The target is an aspartate/glutamate racemase family protein from Flavobacteriaceae.

Target sequence: MTKVGLLGTKFTMEMGFYQSKLNEFGIEVLTPKKPEDLDRIQHIVKEELGKGLMKESSKQEFIQFSNHLIRQGAQGIVLGCTEIPLLINEHDFESIPVFDTTKIHVQAILDFILN

Starting binder sequence: QDAFPDKIFDALLRFIKGSDDKRDETAKELRESIKEYKRNPDDSIIARDLYKVLIRVLAEVLGISASEAAIIFQGHEIEAFVKYIPRVFNKINQ

Computed backbone of the complex, before any changes:
């Protein structure tokens, strides 16, 4: 895997923490490029998911954002916030892994604590 | 040595073992959240709820704000994901 898409808060997608770290391993990170797309993602995360609102139309928008990154060559989608996994998951895509960073982090912490 | 800072894991491990009486209620909440997560590991709401409890525990142990603890956790999140990458490659090379 040499390319992954990243969806998260606007802060997560813009700050470059995932980009710089994954680039050290030869992995390119793709994010939506249009400012209006970043603002739309941020709105859904904060004003819908953060308030417990799960809209089917917003789910379809996130699937479209993901498919666009896949067409650009993303071989997996990284969900870099706690809220997006409530809306989409690996079952919404054909043969593309979806990485829930919250769940991966939780599991890593538990592996250390319970050893 | 793992990619995670030892001080954060030491703090969380000490807290879970319940050695501090002043934090017994939070330790009980954390242990219950872990049990729920183990019963339903694919439930995204349960995972998010456990993650929030872990942030609050870290803030209490280190004597810092919840916002400061969340920033520390963000650095850990990235390092945990990086360790996961080799398993991702094994899945895709099928």
């Amino acid at each position: 895997m040499t390319k992954v898409g990243l969806l998260g808060t606007k802060f997560t997608m813009e700050m470059g923490f995932y980009q710089s770290k994954l680039n050290e391993f030869g992995i390119e990170v793709l994010t939506p490029k249009k400012p209006e797309d970043l603002d739309r993602i941020q709105h859904i995360v904060k004003e819908e998911l953060g308030k417990g609102l799960m809209k089917e139309s917003s789910k379809q928008e996130f699937i479209q954002f993901s498919n666009h990154l896949i067409r650009q060559g993303a071989q997996g989608i990284v969900l870099g916030c706690t809220e997006i996994p409530l809306l989409i998951n690996e079952h919404d895509f054909e043969s593309i892994p979806v990485f829930d960073t919250t769940k991966i982090h939780v599991q890593a912490i538990l592996d250390f604590i319970l050893n | 040595q793992d990619a995670f800072p030892d001080k954060i894991f030491d703090a969380l491990l000490r807290f879970i073992k319940g050695s501090d009486d002043k934090r017994d209620e939070t330790a009980k909440e954390l242990r219950e959240s872990i049990k729920e997560y183990k019963r339903n590991p694919d439930d995204s709401i349960i995972a998010r709820d456990l993650y929030k409890v872990l942030i609050r525990v870290l803030a209490e142990v280190l004597g810092i704000s919840a916002s400061e603890a969340a920033i520390i956790f963000q650095g850990h999140e990235i390092e945990a994901f990086v360790k996961y990458i080799p398993r991702v490659f094994n899945k895709i090379n099928q």

Every verdict on binding, like every structure, comes from prediction rather than measurement.

Q: Ile16, in the binder's first helix, rests against target Ile113. What does Ile16Tyr do?

A: It is predicted to boost binding. Tyr16 reaches target Leu114 as well as Ile113, so the ring probably covers more of this hydrophobic patch, though binder Arg48 loses its salt bridge to target Glu83. This becomes the best design so far, the parent and benchmark for each mutant until another replaces it.

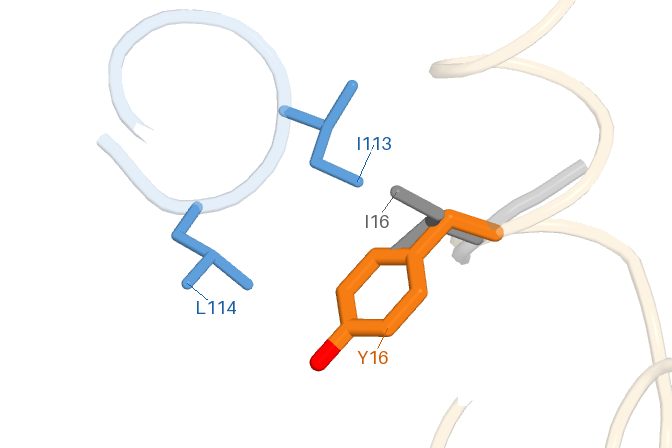
Ile16Tyr beside target Ile113 and Leu114, with the old side chain gray, the new one orange and target residues blue. Here and below, any dashes link polar atoms that lie close in one sampled model; the text counts only contacts that most of the models share.

Q: Binder Ile78, in helix 4, touches target Phe17, Tyr18 and Lys21. How does Ile78Met fare?

A: Predicted affinity falls, so isoleucine stays. Methionine trades target Lys21 for Met15, and its flexible chain may fit less snugly than a branched one.

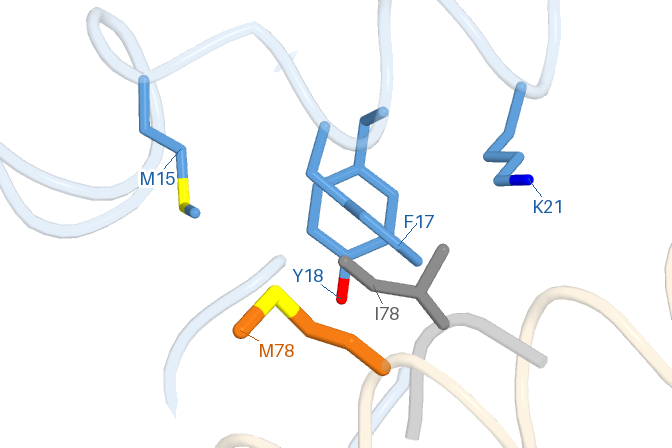
Ile78Met with target Met15, Phe17, Tyr18 and Lys21.

Q: In helix 3, binder Ile45 lies against target Leu86. What follows from Ile45Arg?

A: Predicted affinity is far lower, and the mutant is dropped. Arginine only grazes Leu86, and despite new contacts elsewhere, binder Phe9 loses target Ala108, Ile109 and Phe112. A charge at this nonpolar spot may disturb how the binder sits.

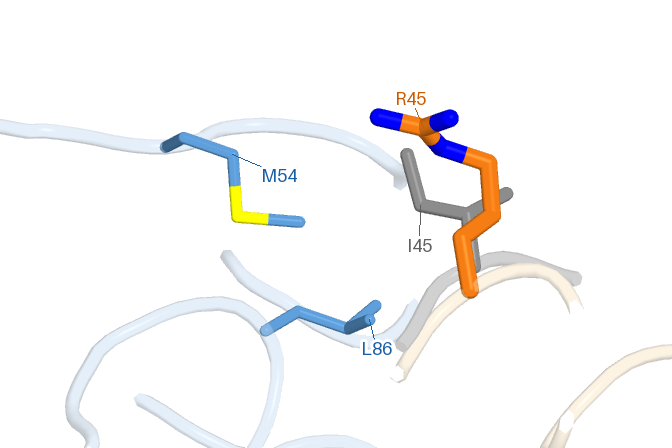
Ile45Arg with target Met54 and Leu86.

Q: Binder Asp42, in a loop, hydrogen-bonds through its backbone to target Lys103. Does Asp42Asn matter?

A: Predicted affinity is about the same, and aspartate is retained. Asparagine also hydrogen-bonds to Lys103, which suggests the negative charge is dispensable.

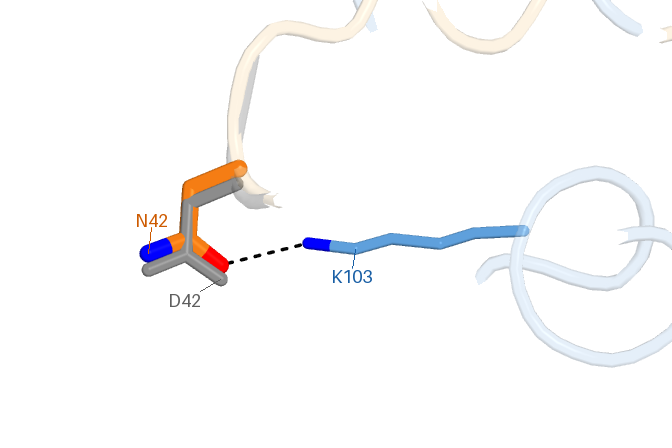
Asp42Asn beside target Lys103.

Q: Binder Glu77, in helix 4, touches target Thr101 and His105, and hydrogen-bonds to Thr101 and the Thr102 backbone. What about Glu77Gln?

A: Predicted affinity rises, and the substitution is carried forward. Glutamine keeps the Thr101 and His105 contacts and exchanges the Thr102 bond for one to target Tyr18. A neutral amide, which both donates and accepts hydrogen bonds, is probably easier to bury here than a carboxylate.

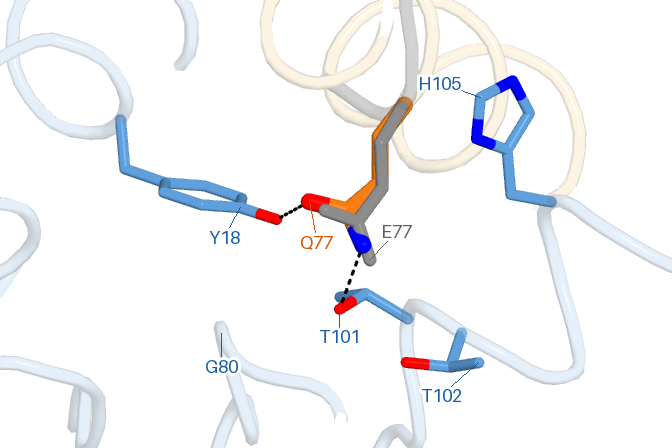
Glu77Gln with target Tyr18, Thr101, Thr102 and His105.

Q: Binder Ser44, in helix 3, nestles against target Pro85 and Leu86, hydrogen-bonding to the Pro85 backbone and to Lys103. How does Ser44Tyr compare?

A: It underperforms in silico and is set aside. Tyrosine touches Pro85 but loses Leu86 and both hydrogen bonds, and neighboring contacts rearrange. The ring is probably too bulky for this site.

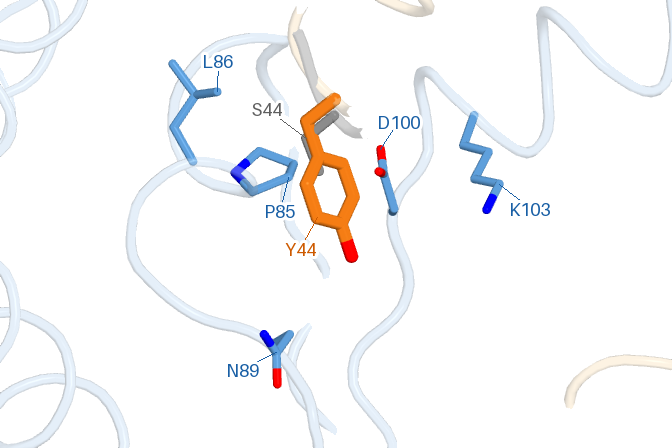
Ser44Tyr with target Pro85, Leu86 and Lys103.

Q: Binder Tyr51, in helix 3, spans target Thr82, Thr102, His105 and Val106, with a hydrogen bond to His105. What does Tyr51Ile do?

A: It is predicted to diminish binding, so tyrosine remains. Of those partners, isoleucine keeps only Val106, apparently lacking the reach and the hydroxyl to engage the rest.

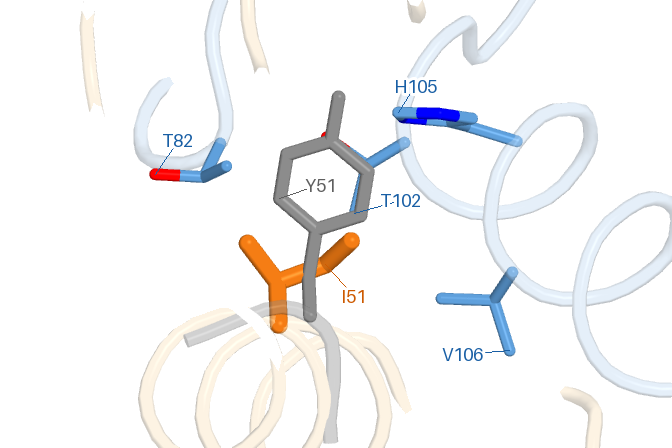
Tyr51Ile with target Thr82, Thr102, His105 and Val106.

Q: Binder Phe73, in helix 4, leans on target His105 and Ile109. What happens when Phe73Tyr adds a hydroxyl?

A: Predicted affinity is lower, and the substitution is discarded. The ring keeps both partners, but binder Gln77 loses its hydrogen bond to target Thr101. The hydroxyl may unsettle the nearby polar contacts.

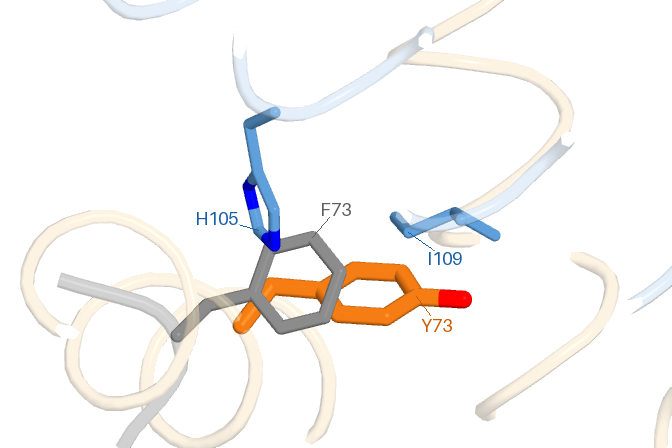
Phe73Tyr beside target His105 and Ile109.

Q: Phe73Asn replaces that same ring, while Pro86Ala changes a binder helix 4 residue with no lasting target contact. How does the pair do?

A: The double mutant underperforms in silico, and neither substitution is kept. Asn73 only brushes target His105 and loses Ile109, while Ala86 meets target Phe25. Losing the ring is a plausible cause, but neither substitution is tested alone.

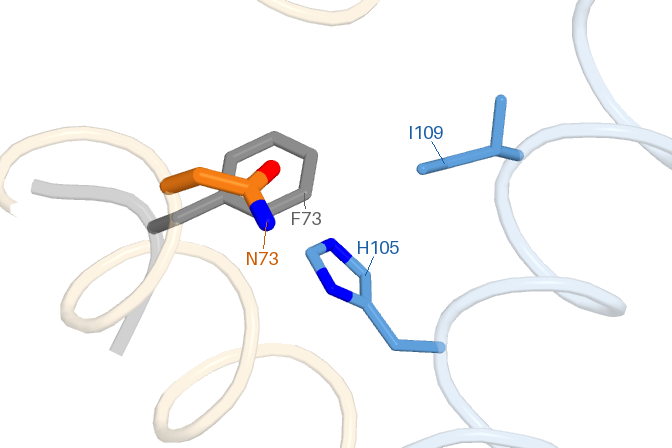
Phe73Asn beside target His105 and Ile109.

Q: Binder Ala47, in helix 3, sits against target Lys103. What is the effect of Ala47Lys?

A: Predicted affinity falls sharply, and alanine stays. The mutant cannot be placed reliably on the target, so there are no contacts to interpret. A long, positive side chain might both crowd and repel Lys103.

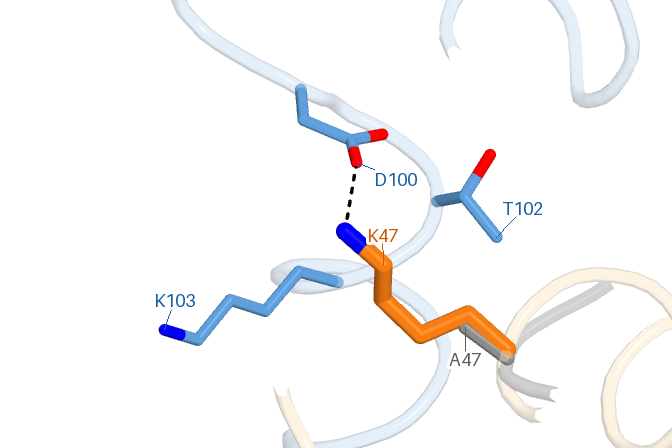
Ala47Lys with target Asp100, Thr102 and Lys103.

Q: Binder Phe81, in helix 4, lies among target Leu22, Val78, Phe99, Thr101 and Ile104. How does Phe81Tyr fare?

A: It is predicted to diminish binding and is not adopted. Tyrosine gains target Tyr18 but loses Phe99, and binder Ala80 parts from target His105. This largely hydrophobic pocket probably accommodates a hydroxyl poorly.

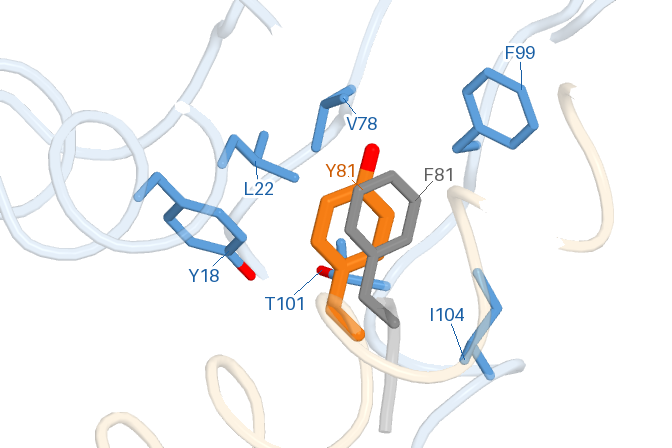
Phe81Tyr with target Tyr18, Leu22, Val78, Phe99, Thr101 and Ile104.

Q: Ser44Ala removes the hydroxyl from the binder serine that hydrogen-bonds to target Pro85 and Lys103. What results?

A: Predicted affinity hardly moves, and serine is retained. Alanine loses both bonds but still touches target Pro85 and Leu86, while binder Asp42 forms a salt bridge with Lys103. Taken with Ser44Tyr, this suggests that small size matters more here than hydrogen bonding.

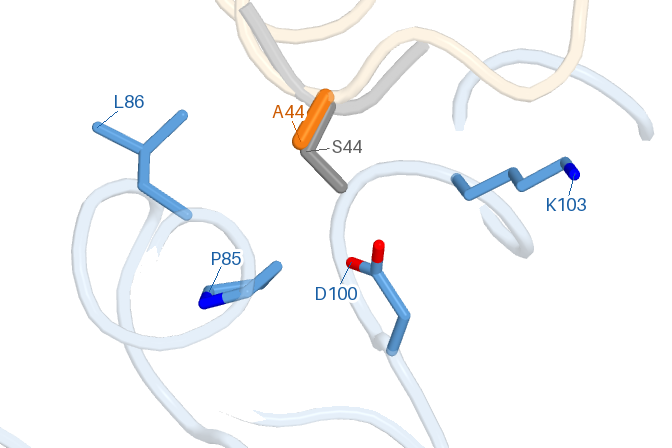
Ser44Ala with target Pro85, Leu86 and Lys103.

Q: Binder Val82, in helix 4, touches target Phe25. What does Val82Ala do?

A: The mutant roughly matches the best design so far in silico, so valine stays. Alanine touches target Lys21 instead, and one modest contact may simply replace another.

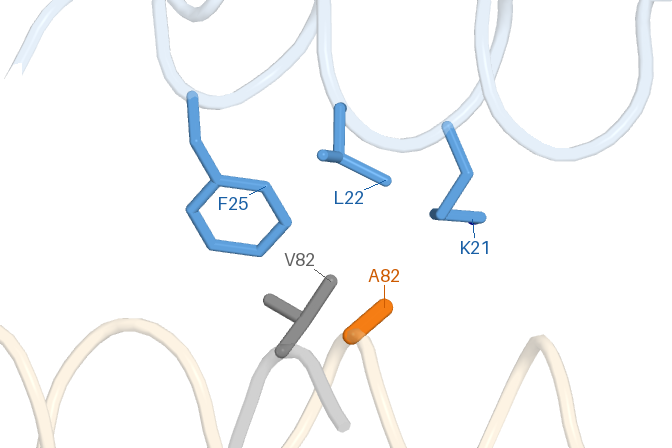
Val82Ala with target Lys21, Leu22 and Phe25.

Q: Binder Leu13, in helix 1, touches target Phe112 and Ile113, and binder Ala80, in helix 4, touches target His105. What comes of combining Leu13Lys and Ala80Val?

A: The mutant outperforms the best design so far in silico, and both substitutions are kept. Lys13 preserves leucine's contacts and adds hydrogen bonds to the target backbone at Phe112 and Asn115. Val80 still meets His105, and helix 4 gains contacts with target Thr2, Phe25 and Pro97. The new bonds, fuller packing or both could be responsible, since neither substitution is tested alone.

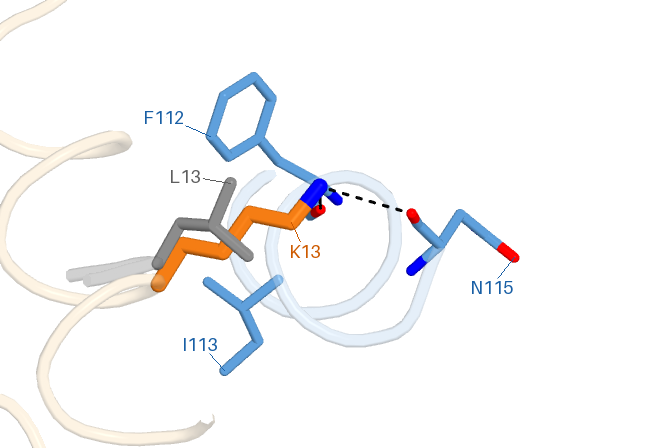
Leu13Lys with target Phe112, Ile113 and Asn115.

Q: Binder Ile78 now touches target Tyr18 and Lys21. How does Ile78Met behave in this background?

A: Predicted affinity is again lower, and isoleucine remains. Methionine shifts from Lys21 toward target Met15 and Phe17, and binder Gln77 loses its bond to Tyr18. The repeat suggests that isoleucine's shape suits this site better.

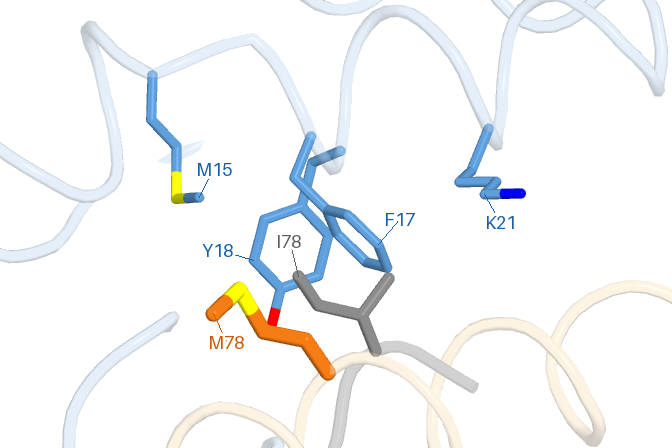
Ile78Met among target Met15, Phe17, Tyr18 and Lys21.

Q: Binder Ile45 now only skims target Leu86, and binder Asn90, in helix 4, has no consistent target partner. What about Ile45Arg with Asn90Phe?

A: The pair is predicted to diminish binding and is dropped. Arg45 lies against Leu86 and Phe90 finds no stable partner, while binder Ser44 and Ala47 lose their hold on target Lys103. Arginine is the likelier cause given its earlier result, though Phe90 may contribute.

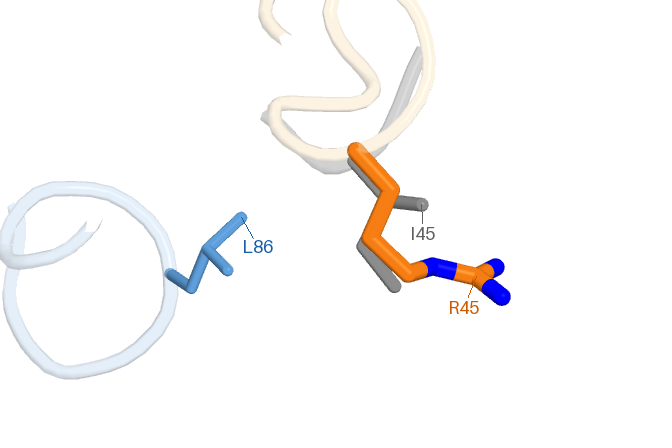
Ile45Arg beside target Leu86.

Q: Binder Tyr84, in helix 4, covers target Phe99 and Ile104. How does Tyr84Ile compare?

A: Predicted affinity falls, so tyrosine is kept. Isoleucine holds Ile104 but loses Phe99, probably because it is too short to bridge them.

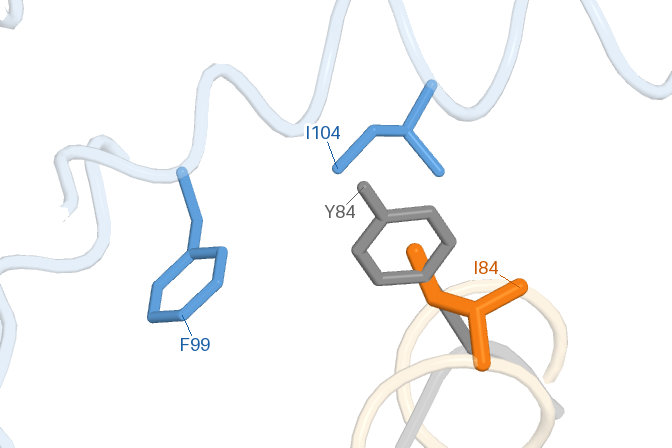
Tyr84Ile with target Phe99 and Ile104.

Q: Which design is best overall?

A: It is the one carrying Leu13Lys, Ile16Tyr, Glu77Gln and Ala80Val, whose predicted affinity is far higher than the starting design's. Its interface is modelled with confidence.

Final binder sequence: QDAFPDKIFDALKRFYKGSDDKRDETAKELRESIKEYKRNPDDSIIARDLYKVLIRVLAEVLGISASEAAIIFQGHQIEVFVKYIPRVFNKINQ

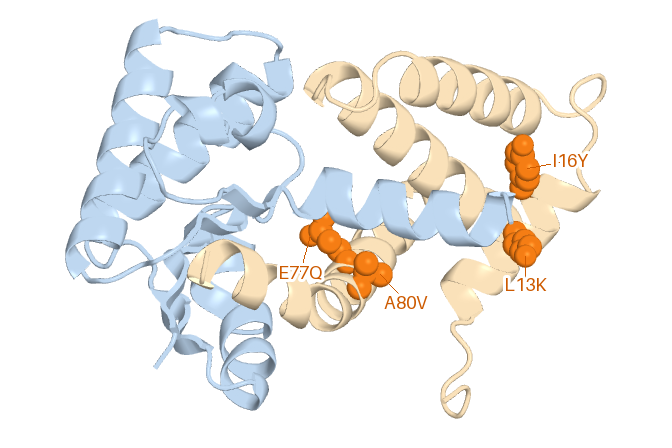
The final complex, with the target pale blue, the binder pale orange and the substituted side chains as orange spheres.

Q: What does this target want from a binder?

A: The predictions favor broad hydrophobic coverage of the target helix running from Thr101 to Leu114 and of the pocket beside it. On the binder, that means tyrosine at 16, 51 and 84, phenylalanine at 73 and 81, and isoleucine at 78. Neutral glutamine is preferred to glutamate at 77, where it hydrogen-bonds to target Tyr18 and Thr101. Binder Lys13 and Val80 are favored as a pair.

The predictions also favor small side chains at binder positions 44 and 47, near target Lys103, and tolerate asparagine at 42 and alanine at 82. They argue against arginine at 45, lysine at 47, methionine at 78, an added hydroxyl at 73 or 81, and trading the rings at 51 or 84 for isoleucine.